# Nanobody designs against a molybdopterin synthase sulfur carrier subunit

The target is the molybdopterin synthase sulfur carrier subunit from a Verrucomicrobiales bacterium, a small protein whose family delivers sulfur for building the molybdenum cofactor. The sequence used here may be one domain of it.

Target sequence: MNNIIKQRKRKFPSVNIKIYYRGQLADLINSTTEEITIDSPISLIDLLNNLAKKKDATVNDFIFDENNNLRKSLLIAVDNNQVIDLSAMTIDRDCEITLFPPIAGG

The site combines a strand running from Lys18 to Arg22, the neighboring strands around Ala77 and Glu96, and a tail from Phe100 onward. It offers positive charge at Lys18 and Arg22, negative charge at Glu96 and Asp79, and a greasy patch formed by Phe100, Pro101, Pro102 and Ile103.

The binder is a nanobody, numbered sequentially along its chain rather than by an antibody scheme.

Starting design: EVKLVESGGGLVQPGGSLRLSCAASGSKLSMYFMGWYRQTPGKQRDLVADIDTSGSTNYGDSVKGRFTISRDNTKNTVYLQMNSLKPEDTAVYYCYGVSTSRKLYWGQGTQVTVSS

The two are predicted to dock like this:
């Protein structure tokens, strides 16, 4: 019983995430990359929200619409895989996240 | 299915030059954003350069001033001119692209080796 409880409470290993900002987004942030360490799993939405809060309102407007929903124009890859459902993605391992700028209006 | 196809990799001496190209195979897919990343085994990938349809470019710090990205929008083709090559530039170079329908495409990679 106690051994099972101790194993279930084992420390989540630190996860290193490298974020790449492409195109116009790199200019707005004044950086092409950012490194983040997390000590517990995080949803992609929560990760993006934390990033936006550390930046100015222009960066926030790239990620979230006026209703605080993720913009449908937002395009993200985790490693080499495009994330189709941004709301369903959880980050729990070392990975590289790439944010691409939205396509200019149609 | 559409794939990006890289070419132009190879073996070159330090200080030399190579020109990579990348084109979409298949139907008339329009790309609004194309670029390159590279990877050495056991290391995180390094974003090298990208370019949009307006010609706006972005470069990684390690290649700025030595590499030039360009594109031919009529052919959905991107080029990477690599000058003043160093052993540290040795990697597999991958093309990537984003279509106007917001879909990501990745190439298979081409090896660049800089060695005497």
């Amino acid at each position: 019983m106690n051994n099972i409880i101790k194993q279930r409470k084992r420390k989540f290993p630190s996860v290193n995430i490298k974020i790449y900002y492409r195109g116009q987004l790199a200019d707005l942030i004044n950086s092409t990359t950012e490194e983040i360490t997390i000590d517990s799993p995080i949803s992609l939405i929560d990760l993006l929200n934390n990033l936006a809060k550390k930046k100015d309102a222009t960066v926030n407007d790239f990620i979230f619409d006026e209703n605080n929903n993720l913009r449908k124009s937002l395009l993200i890859a985790v490693d080499n895989n495009q994330v189709i459902d941004l709301s369903a993605m959880t980050i729990d391992r070392d990975c590289e996240i790439t944010l691409f700028p939205p396509i200019a209006g149609g | 299915e559409v794939k990006l196809v890289e070419s132009g990799g190879g073996l070159v001496q330090p200080g030399g030059s190579l020109r990579l190209s990348c084109a979409a195979s298949g139907s008339k897919l329009s790309m609004y954003f194309m670029g390159w990343y590279r990877q050495t085994p056991g290391k995180q990938r390094d974003l090298v350069a990208d370019i949009d349809t307006s010609g706006s470019t972005n470069y990684g710090d390690s290649v700025k001033g030595r590499f030039t990205i360009s594109r031919d929008n009529t052919k959905n083709t991107v080029y990477l001119q690599m000058n003043s090559l160093k052993p540290e530039d040795t990697a597999v170079y991958y093309c990537y692209g984003v279509s106007t329908s917001r879909k990501l495409y990745w190439g298979q990679g081409t090896q660049v080796t800089v060695s005497s």

Its CDR1 residues Tyr32 and Phe33 meet the target's tail, Asp50 in CDR2 pairs with Arg22, and CDR3 lies along Phe100 and Gln82. Framework residue Arg45 pairs with Glu96. No binding has been measured for any design here: structures and outcomes alike are computed. Each design is compared with the incumbent, the best one so far.

## 1. Asn58Gln and Leu104Phe

This design carries two substitutions. Asn58, in CDR2, only brushes the target's Arg22, Gly23, Ala26, Asp27 and Thr32. Leu104, in CDR3, rests against Gln82 and Phe100, and its backbone hydrogen-bonds to Gln82.

The pair comes out far behind in the prediction, so the incumbent stays. The model gives no reliable placement for either new residue. The bulkier phenylalanine may not fit where leucine sat, but the two effects cannot be separated.

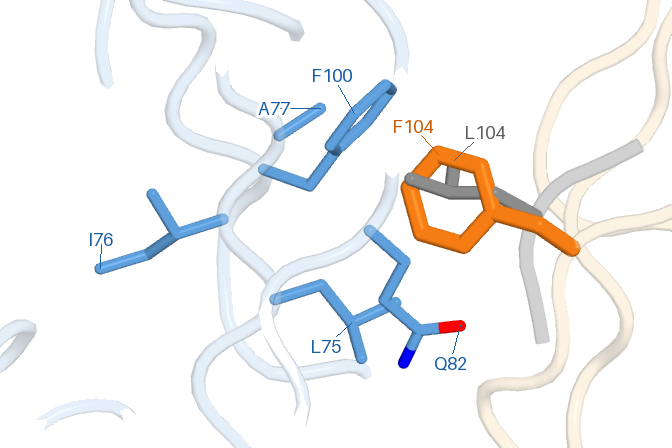
Leu104Phe near the target's Leu75, Ile76, Ala77, Gln82 and Phe100, with the old side chain gray, the new one orange and the target blue. Throughout, dashed lines are the polar contacts of just the one model drawn; the text goes by what most predictions agree on, which may be fewer bonds.

## 2. Asn58His

Here Asn58 is replaced alone. In the incumbent it has only loose contact with the target, around Gly23 and Asp27.

This design comes out level with the incumbent in the prediction and is not carried forward. His58 does find partners: it sits against Gly23 and Asp27, and its side chain hydrogen-bonds to Asp27 and to the backbone of Gly23. The added contacts bring no predicted gain, and the model does not show why.

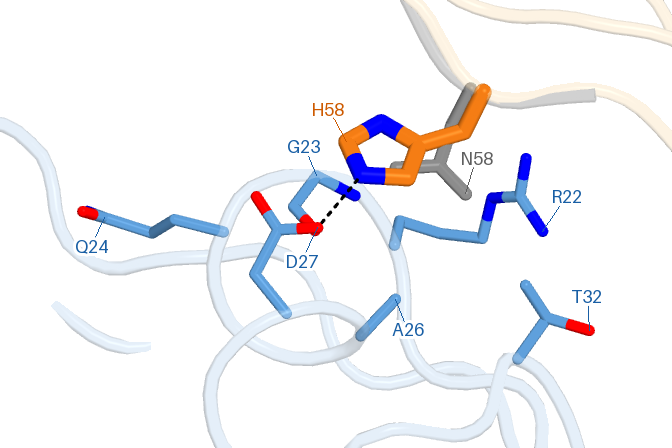
Asn58His beside the target's Arg22, Gly23, Gln24, Ala26, Asp27 and Thr32.

## 3. Phe33Tyr and Lys103Leu

Phe33, in CDR1, lies against the target's Arg22, Gly23, Phe100 and Pro101. Lys103, in CDR3, makes only slight contact with Leu75 and Gln82. Tyrosine adds a hydroxyl to the first; leucine removes the charge from the second.

The prediction puts this design behind, and the incumbent stays. Neither new residue is placed with confidence, so the contacts leave the result unexplained, and either substitution could be responsible.

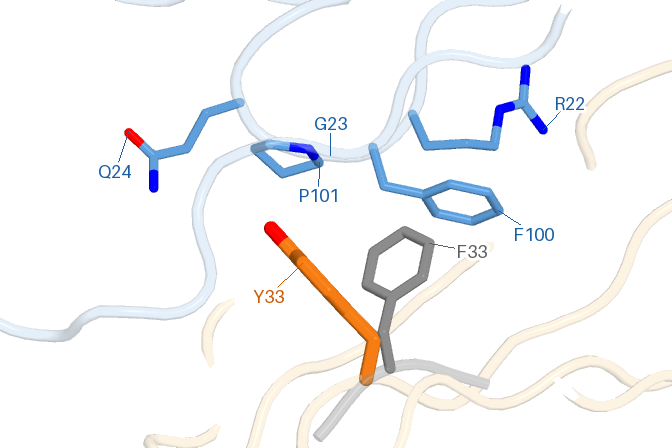
Phe33Tyr beside the target's Arg22, Gly23, Gln24, Phe100 and Pro101.

## 4. Asn58Arg and Tyr96Phe

Asn58 still touches the target only loosely. Tyr96, in CDR3, rests on the target's Phe100, and changing it to phenylalanine keeps the ring but drops the hydroxyl.

This design comes out behind in the prediction and is set aside. The model cannot place either new side chain reliably. One possible reason is that Arg58 brings positive charge close to the target's own Arg22, though the share of each substitution is unknown.

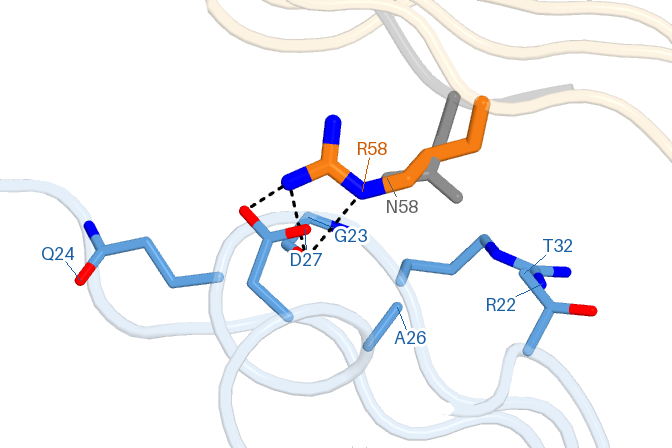
Asn58Arg beside the target's Arg22, Gly23, Gln24, Ala26, Asp27 and Thr32.

## 5. Leu104Thr

Leu104 changes alone. It covers part of Gln82 and Phe100, while its backbone hydrogen-bonds to Gln82.

Far behind is where the prediction places it, and the incumbent stays. No dependable pose emerges for Thr104. Threonine is smaller and more polar than leucine, so it probably covers Phe100 less well.

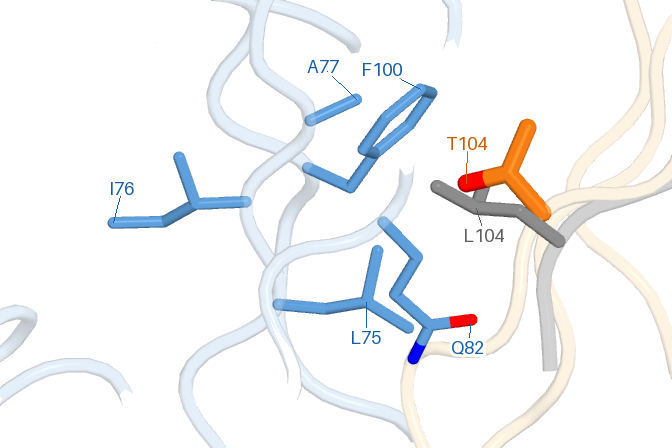
Leu104Thr, laid onto the earlier design's pose, near the target's Leu75, Ile76, Ala77, Gln82 and Phe100.

## 6. Tyr32Leu

Tyr32, in CDR1, sits against the target's Pro102 and Ile103, and its side chain hydrogen-bonds to the backbone of Pro101. Leucine is greasy too, but has neither ring nor hydroxyl.

In the prediction this design comes out far behind, leaving the incumbent in place. The pose of Leu32 is unreliable. A likely factor is the hydrogen bond to Pro101, which a leucine side chain cannot make.

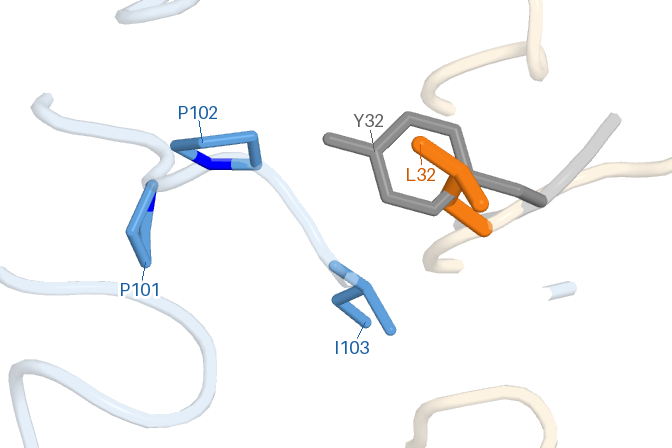
Tyr32Leu beside the target's Pro101, Pro102 and Ile103.

## 7. Tyr32Ile

The same tyrosine, with the same contacts to Pro101, Pro102 and Ile103, now becomes isoleucine, whose side chain branches closer to the backbone.

It too comes out far behind in the prediction, and the incumbent is unchanged. Ile32 has no trustworthy placement. As with leucine, the side chain cannot replace tyrosine's hydrogen bond, which may account for some of the loss.

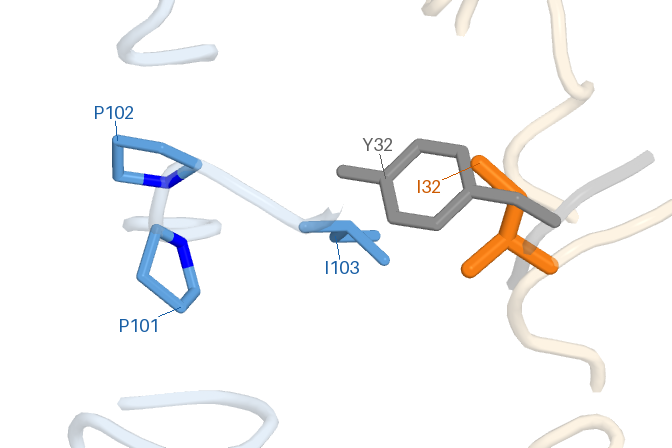
Tyr32Ile beside the target's Pro101, Pro102 and Ile103.

## 8. Thr100Asp

Thr100, in CDR3, just grazes the target's Ile103. Aspartate is similar in size but carries a negative charge.

This design comes out behind in the prediction, so Thr100 is kept. The model does not settle on a position for Asp100. Placing a charge next to greasy Ile103 is probably unfavorable.

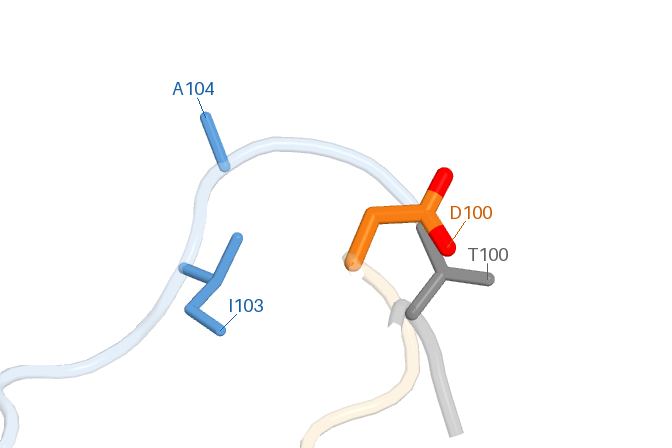
Thr100Asp beside the target's Ile103 and Ala104.

## 9. Tyr96Asp and Lys103Phe

Two CDR3 residues change together. Tyr96 rests on the target's Phe100, and Lys103 has slight contact with Leu75 and Gln82.

This design comes out ahead in the prediction and becomes the incumbent, carrying both substitutions forward. Asp96 forms a salt bridge with the target's Arg22, while Phe103 only skims Gln82. Nearby, binder Tyr37 now touches Tyr20 and hydrogen-bonds to Arg22, whereas Arg45 loses its hydrogen bond to Thr98. The opposite charges of Asp96 and Arg22 offer a plausible reason, but neither substitution is tested alone.

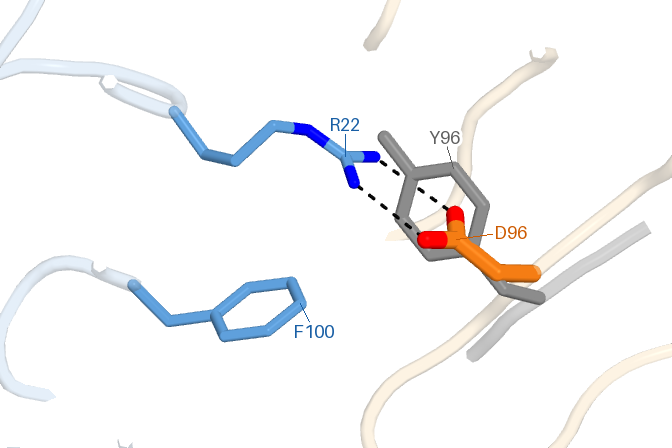
Tyr96Asp beside the target's Arg22 and Phe100.

## 10. Phe33Thr and Asn58Thr

In the new incumbent, Phe33 lies against the target's Arg22, Gly23 and Phe100, and the side chain of Asn58 hydrogen-bonds to the backbone of Gly23. Both become threonine.

The result is far behind in the prediction, and the incumbent stays. Neither threonine is placed reliably. Losing the broad aromatic ring at position 33 may matter, though the change at 58 could contribute as well.

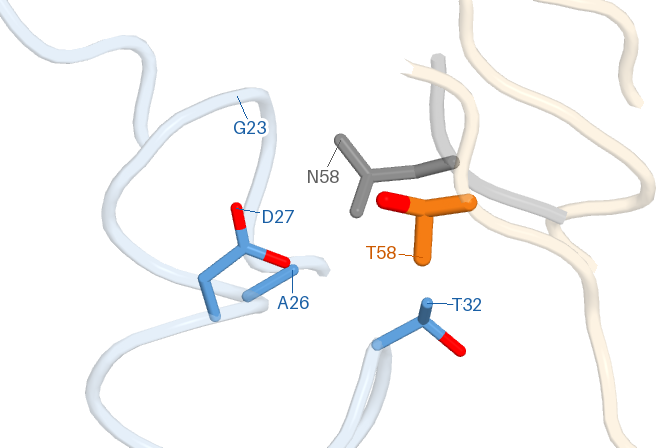
Asn58Thr beside the target's Gly23, Ala26, Asp27 and Thr32.

## 11. Asp50Tyr

Asp50, in CDR2, forms a salt bridge with the target's Arg22 and hydrogen-bonds through its side chain to the backbone of Gly23. Tyrosine is larger and uncharged.

This design comes out far behind in the prediction; Asp50 remains. Tyr50 has no dependable pose. The probable cost is the negative charge that pairs with Arg22.

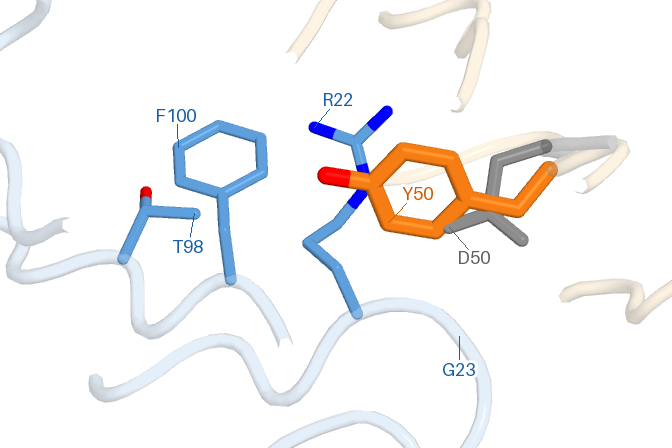
Asp50Tyr, laid onto the earlier design's pose, near the target's Arg22, Gly23, Thr98 and Phe100.

## 12. Phe33Glu and Arg102Trp

Phe33 covers Arg22, Gly23 and Phe100. Arg102, in CDR3, reaches the target with its side chain, hydrogen-bonding to the backbone of Lys72 and Ser73 and touching Ser73 and Ile103. Its own backbone hydrogen-bonds to Gln82.

The prediction has this design far behind, with no change of incumbent. Both new residues lack a reliable pose. Glu33 would set a charge against greasy Phe100, a likely penalty, but Arg102Trp may be equally to blame.

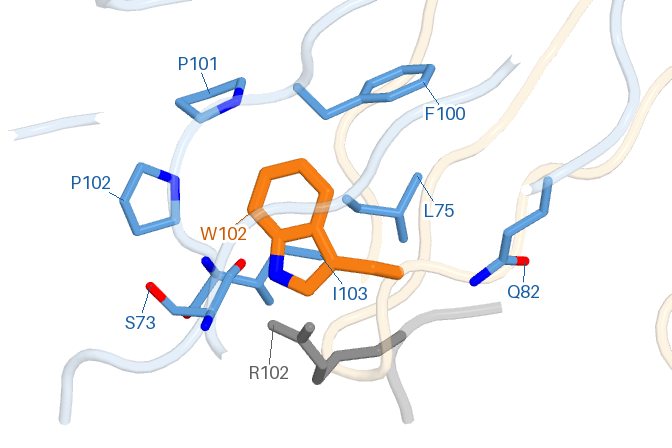
Arg102Trp, laid onto the earlier design's pose, near the target's Ser73, Leu75, Gln82, Phe100, Pro101, Pro102 and Ile103.

## 13. Asp50Glu and Asn58Gly

Asp50 holds Arg22 by a salt bridge and the backbone of Gly23 by a hydrogen bond; Asn58 also hydrogen-bonds to the backbone of Gly23. Glutamate keeps the charge on a longer side chain, while glycine removes the side chain at 58.

Together they come out far behind in the prediction, and the incumbent stays. The model finds no firm position for either. Gly58 certainly cannot make asparagine's side-chain hydrogen bond, but how much that costs, compared with the longer acid, is unresolved.

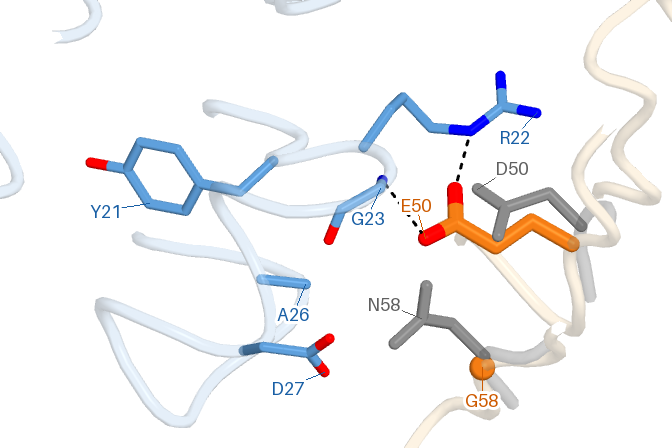
Asp50Glu and Asn58Gly beside the target's Tyr21, Arg22, Gly23, Ala26 and Asp27.

## 14. Ser54Gly and Asn58Gln

Ser54, in CDR2, has no steady contact with the target. Asn58 hydrogen-bonds to the backbone of Gly23.

This design falls far behind in the prediction and is not adopted. Gln58 nevertheless touches Gly23 and hydrogen-bonds to Asp27, and binder residues Met31 and Phe103 gain contacts with Gly106 and Phe100. Against that, Tyr32 leaves Ile103, and Arg102 loses its hydrogen bond to Lys72 and its contact with Ser73. These shifts do not clearly explain so large a drop.

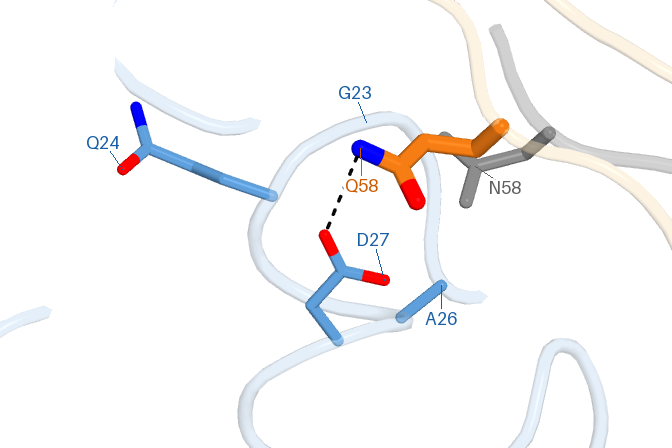
Asn58Gln beside the target's Gly23, Gln24, Ala26 and Asp27.

## 15. Leu104Asn

Leu104 still lies on Gln82 and Phe100, with its backbone hydrogen-bonded to Gln82. Asparagine is close to it in size but polar.

Again the design comes out far behind in the prediction, and leucine stays. Asn104 is not placed with confidence. A polar side chain is probably a poor match for the greasy face of Phe100.

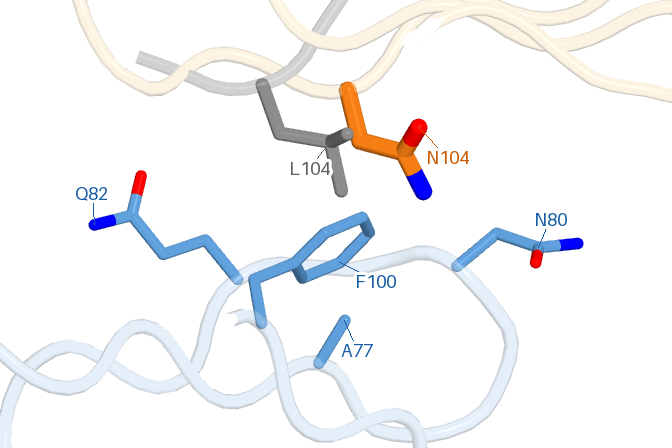
Leu104Asn beside the target's Ala77, Asn80, Gln82 and Phe100.

## 16. Phe33Tyr

Phe33 changes alone, now in a binder that has Asp96 and Phe103. It lies against the target's Arg22, Gly23 and Phe100.

This design comes out ahead in the prediction and becomes the incumbent, so Tyr33 is carried forward. Tyr33 keeps Gly23 and Phe100, adds contact with Pro101, and hydrogen-bonds through its side chain to the backbone of Pro101. Elsewhere, Leu47 leaves Thr32 and Arg102 loses its hydrogen bond to Lys72. Tyrosine's mix of ring and hydroxyl likely suits this greasy but partly polar spot.

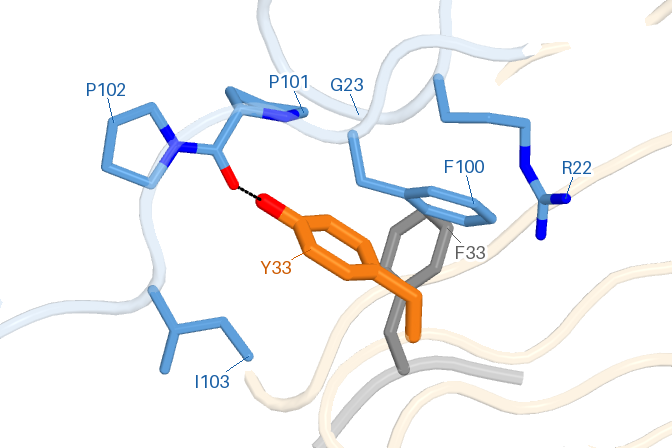
Phe33Tyr beside the target's Arg22, Gly23, Phe100, Pro101, Pro102 and Ile103.

## 17. Tyr33Ser and Leu104Tyr

Tyr33 touches Gly23, Phe100 and Pro101 and hydrogen-bonds to the backbone of Pro101. Leu104 rests on Phe100, its backbone hydrogen-bonded to Gln82.

The design comes out behind in the prediction, and the incumbent stays. Ser33 reaches only Ile103, while Tyr104 sits against Asn80 and Phe100 without the backbone bond to Gln82. New hydrogen bonds form from binder residues Met34, Tyr37 and Gln44 to Arg22, Thr98 and Cys95, yet they do not make up the difference. Small Ser33 probably covers too little, though Leu104Tyr may share the cost.

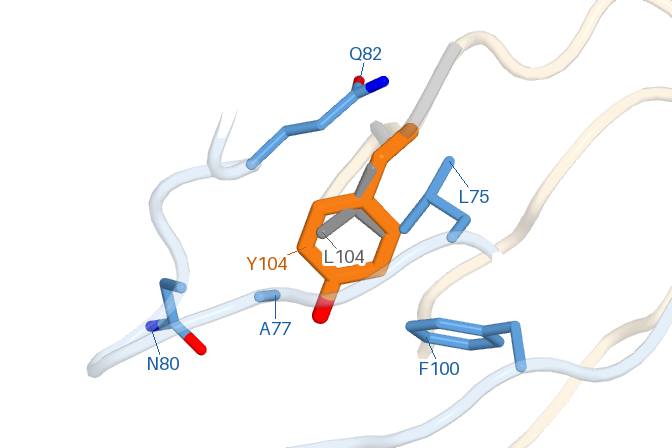
Leu104Tyr beside the target's Leu75, Ala77, Asn80, Gln82 and Phe100.

## 18. Thr100Ser and Arg102Asp

Thr100 only grazes Ile103. Arg102 touches Ser73, hydrogen-bonds to its backbone through the side chain, and hydrogen-bonds to Gln82 through its own backbone.

This pair comes out far behind in the prediction, leaving the incumbent as it was. Neither new residue has a reliable pose. Aspartate is much shorter than arginine and may not reach Ser73, but the contribution of Thr100Ser is not isolated.

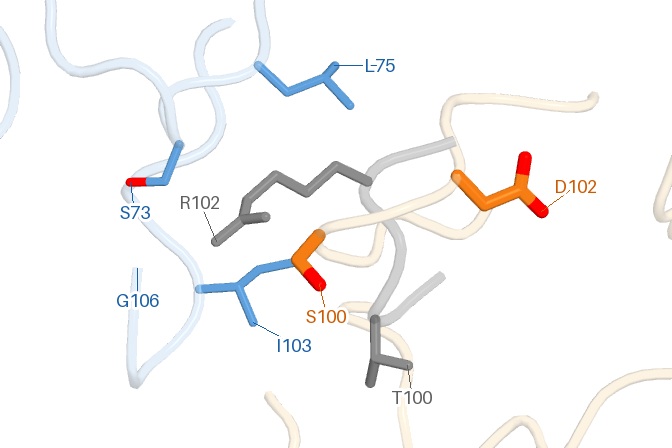
Arg102Asp and Thr100Ser, laid onto the earlier design's pose, near the target's Ser73, Leu75, Ile103 and Gly106.

## 19. Tyr32Glu

In the incumbent, Tyr32 touches Ile103 but no longer hydrogen-bonds to Pro101. Glutamate replaces its ring with a flexible, charged side chain.

The two designs come out level in the prediction, and Tyr32 is kept. Glu32 also rests against Ile103, and binder Asp52 gains contact with the same residue. Retaining that contact may be why little changes.

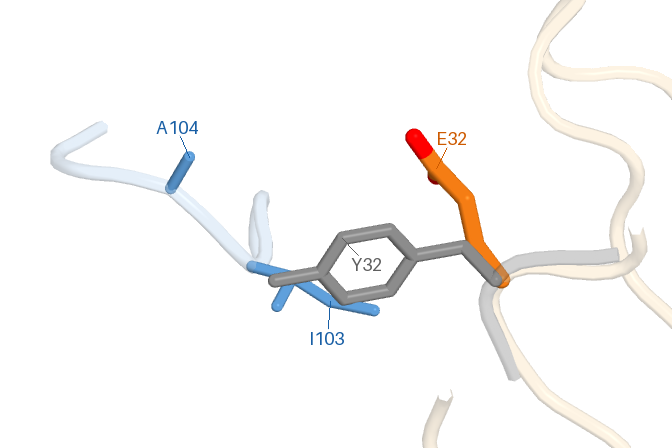
Tyr32Glu beside the target's Ile103 and Ala104.

## The best design

The best design is the incumbent from design 16, with Phe33Tyr, Tyr96Asp and Lys103Phe. It comes out far ahead of the starting design in the prediction, and its modelled interface is confident.

Final design: EVKLVESGGGLVQPGGSLRLSCAASGSKLSMYYMGWYRQTPGKQRDLVADIDTSGSTNYGDSVKGRFTISRDNTKNTVYLQMNSLKPEDTAVYYCDGVSTSRFLYWGQGTQVTVSS

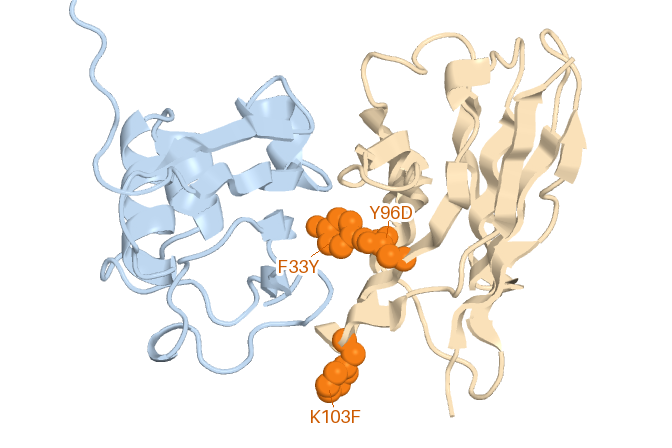
The whole final complex, target pale blue and binder pale orange, with the side chains that differ from the start as orange spheres.

## What this target wants from a binder

The predictions favor negative charge facing the target's Arg22. Asp50 supplies it throughout, and its loss to tyrosine is costly; Asp96 adds a second acid, though its benefit is not separated from that of Phe103. Glutamate at 50 is tried only alongside Asn58Gly, so its own effect stays open.

Against Phe100 and Pro101, position 33 favors tyrosine, which comes out ahead when tested alone in the later binder. Its earlier failure alongside Lys103Leu shows that the setting or the partner matters. Threonine, serine and glutamate there all appear in losing pairs. Position 104 favors leucine: threonine and asparagine each fail alone, and the aromatic replacements fail in company.

Arg102 appears worth keeping for its reach to Ser73, although both replacements come with a second substitution. Position 32 tolerates tyrosine or glutamate in the later binder, while leucine and isoleucine do badly in the original one. Asn58 is best left alone, since histidine only matches it and every other replacement falls behind in combination. Aspartate at 100, beside Ile103, is best avoided.

The framework also carries much of the modelled interface, with Arg45 pairing with Glu96 and Asp46 with Lys18. Those positions are never varied here, so keeping them is a cautious choice rather than a tested one.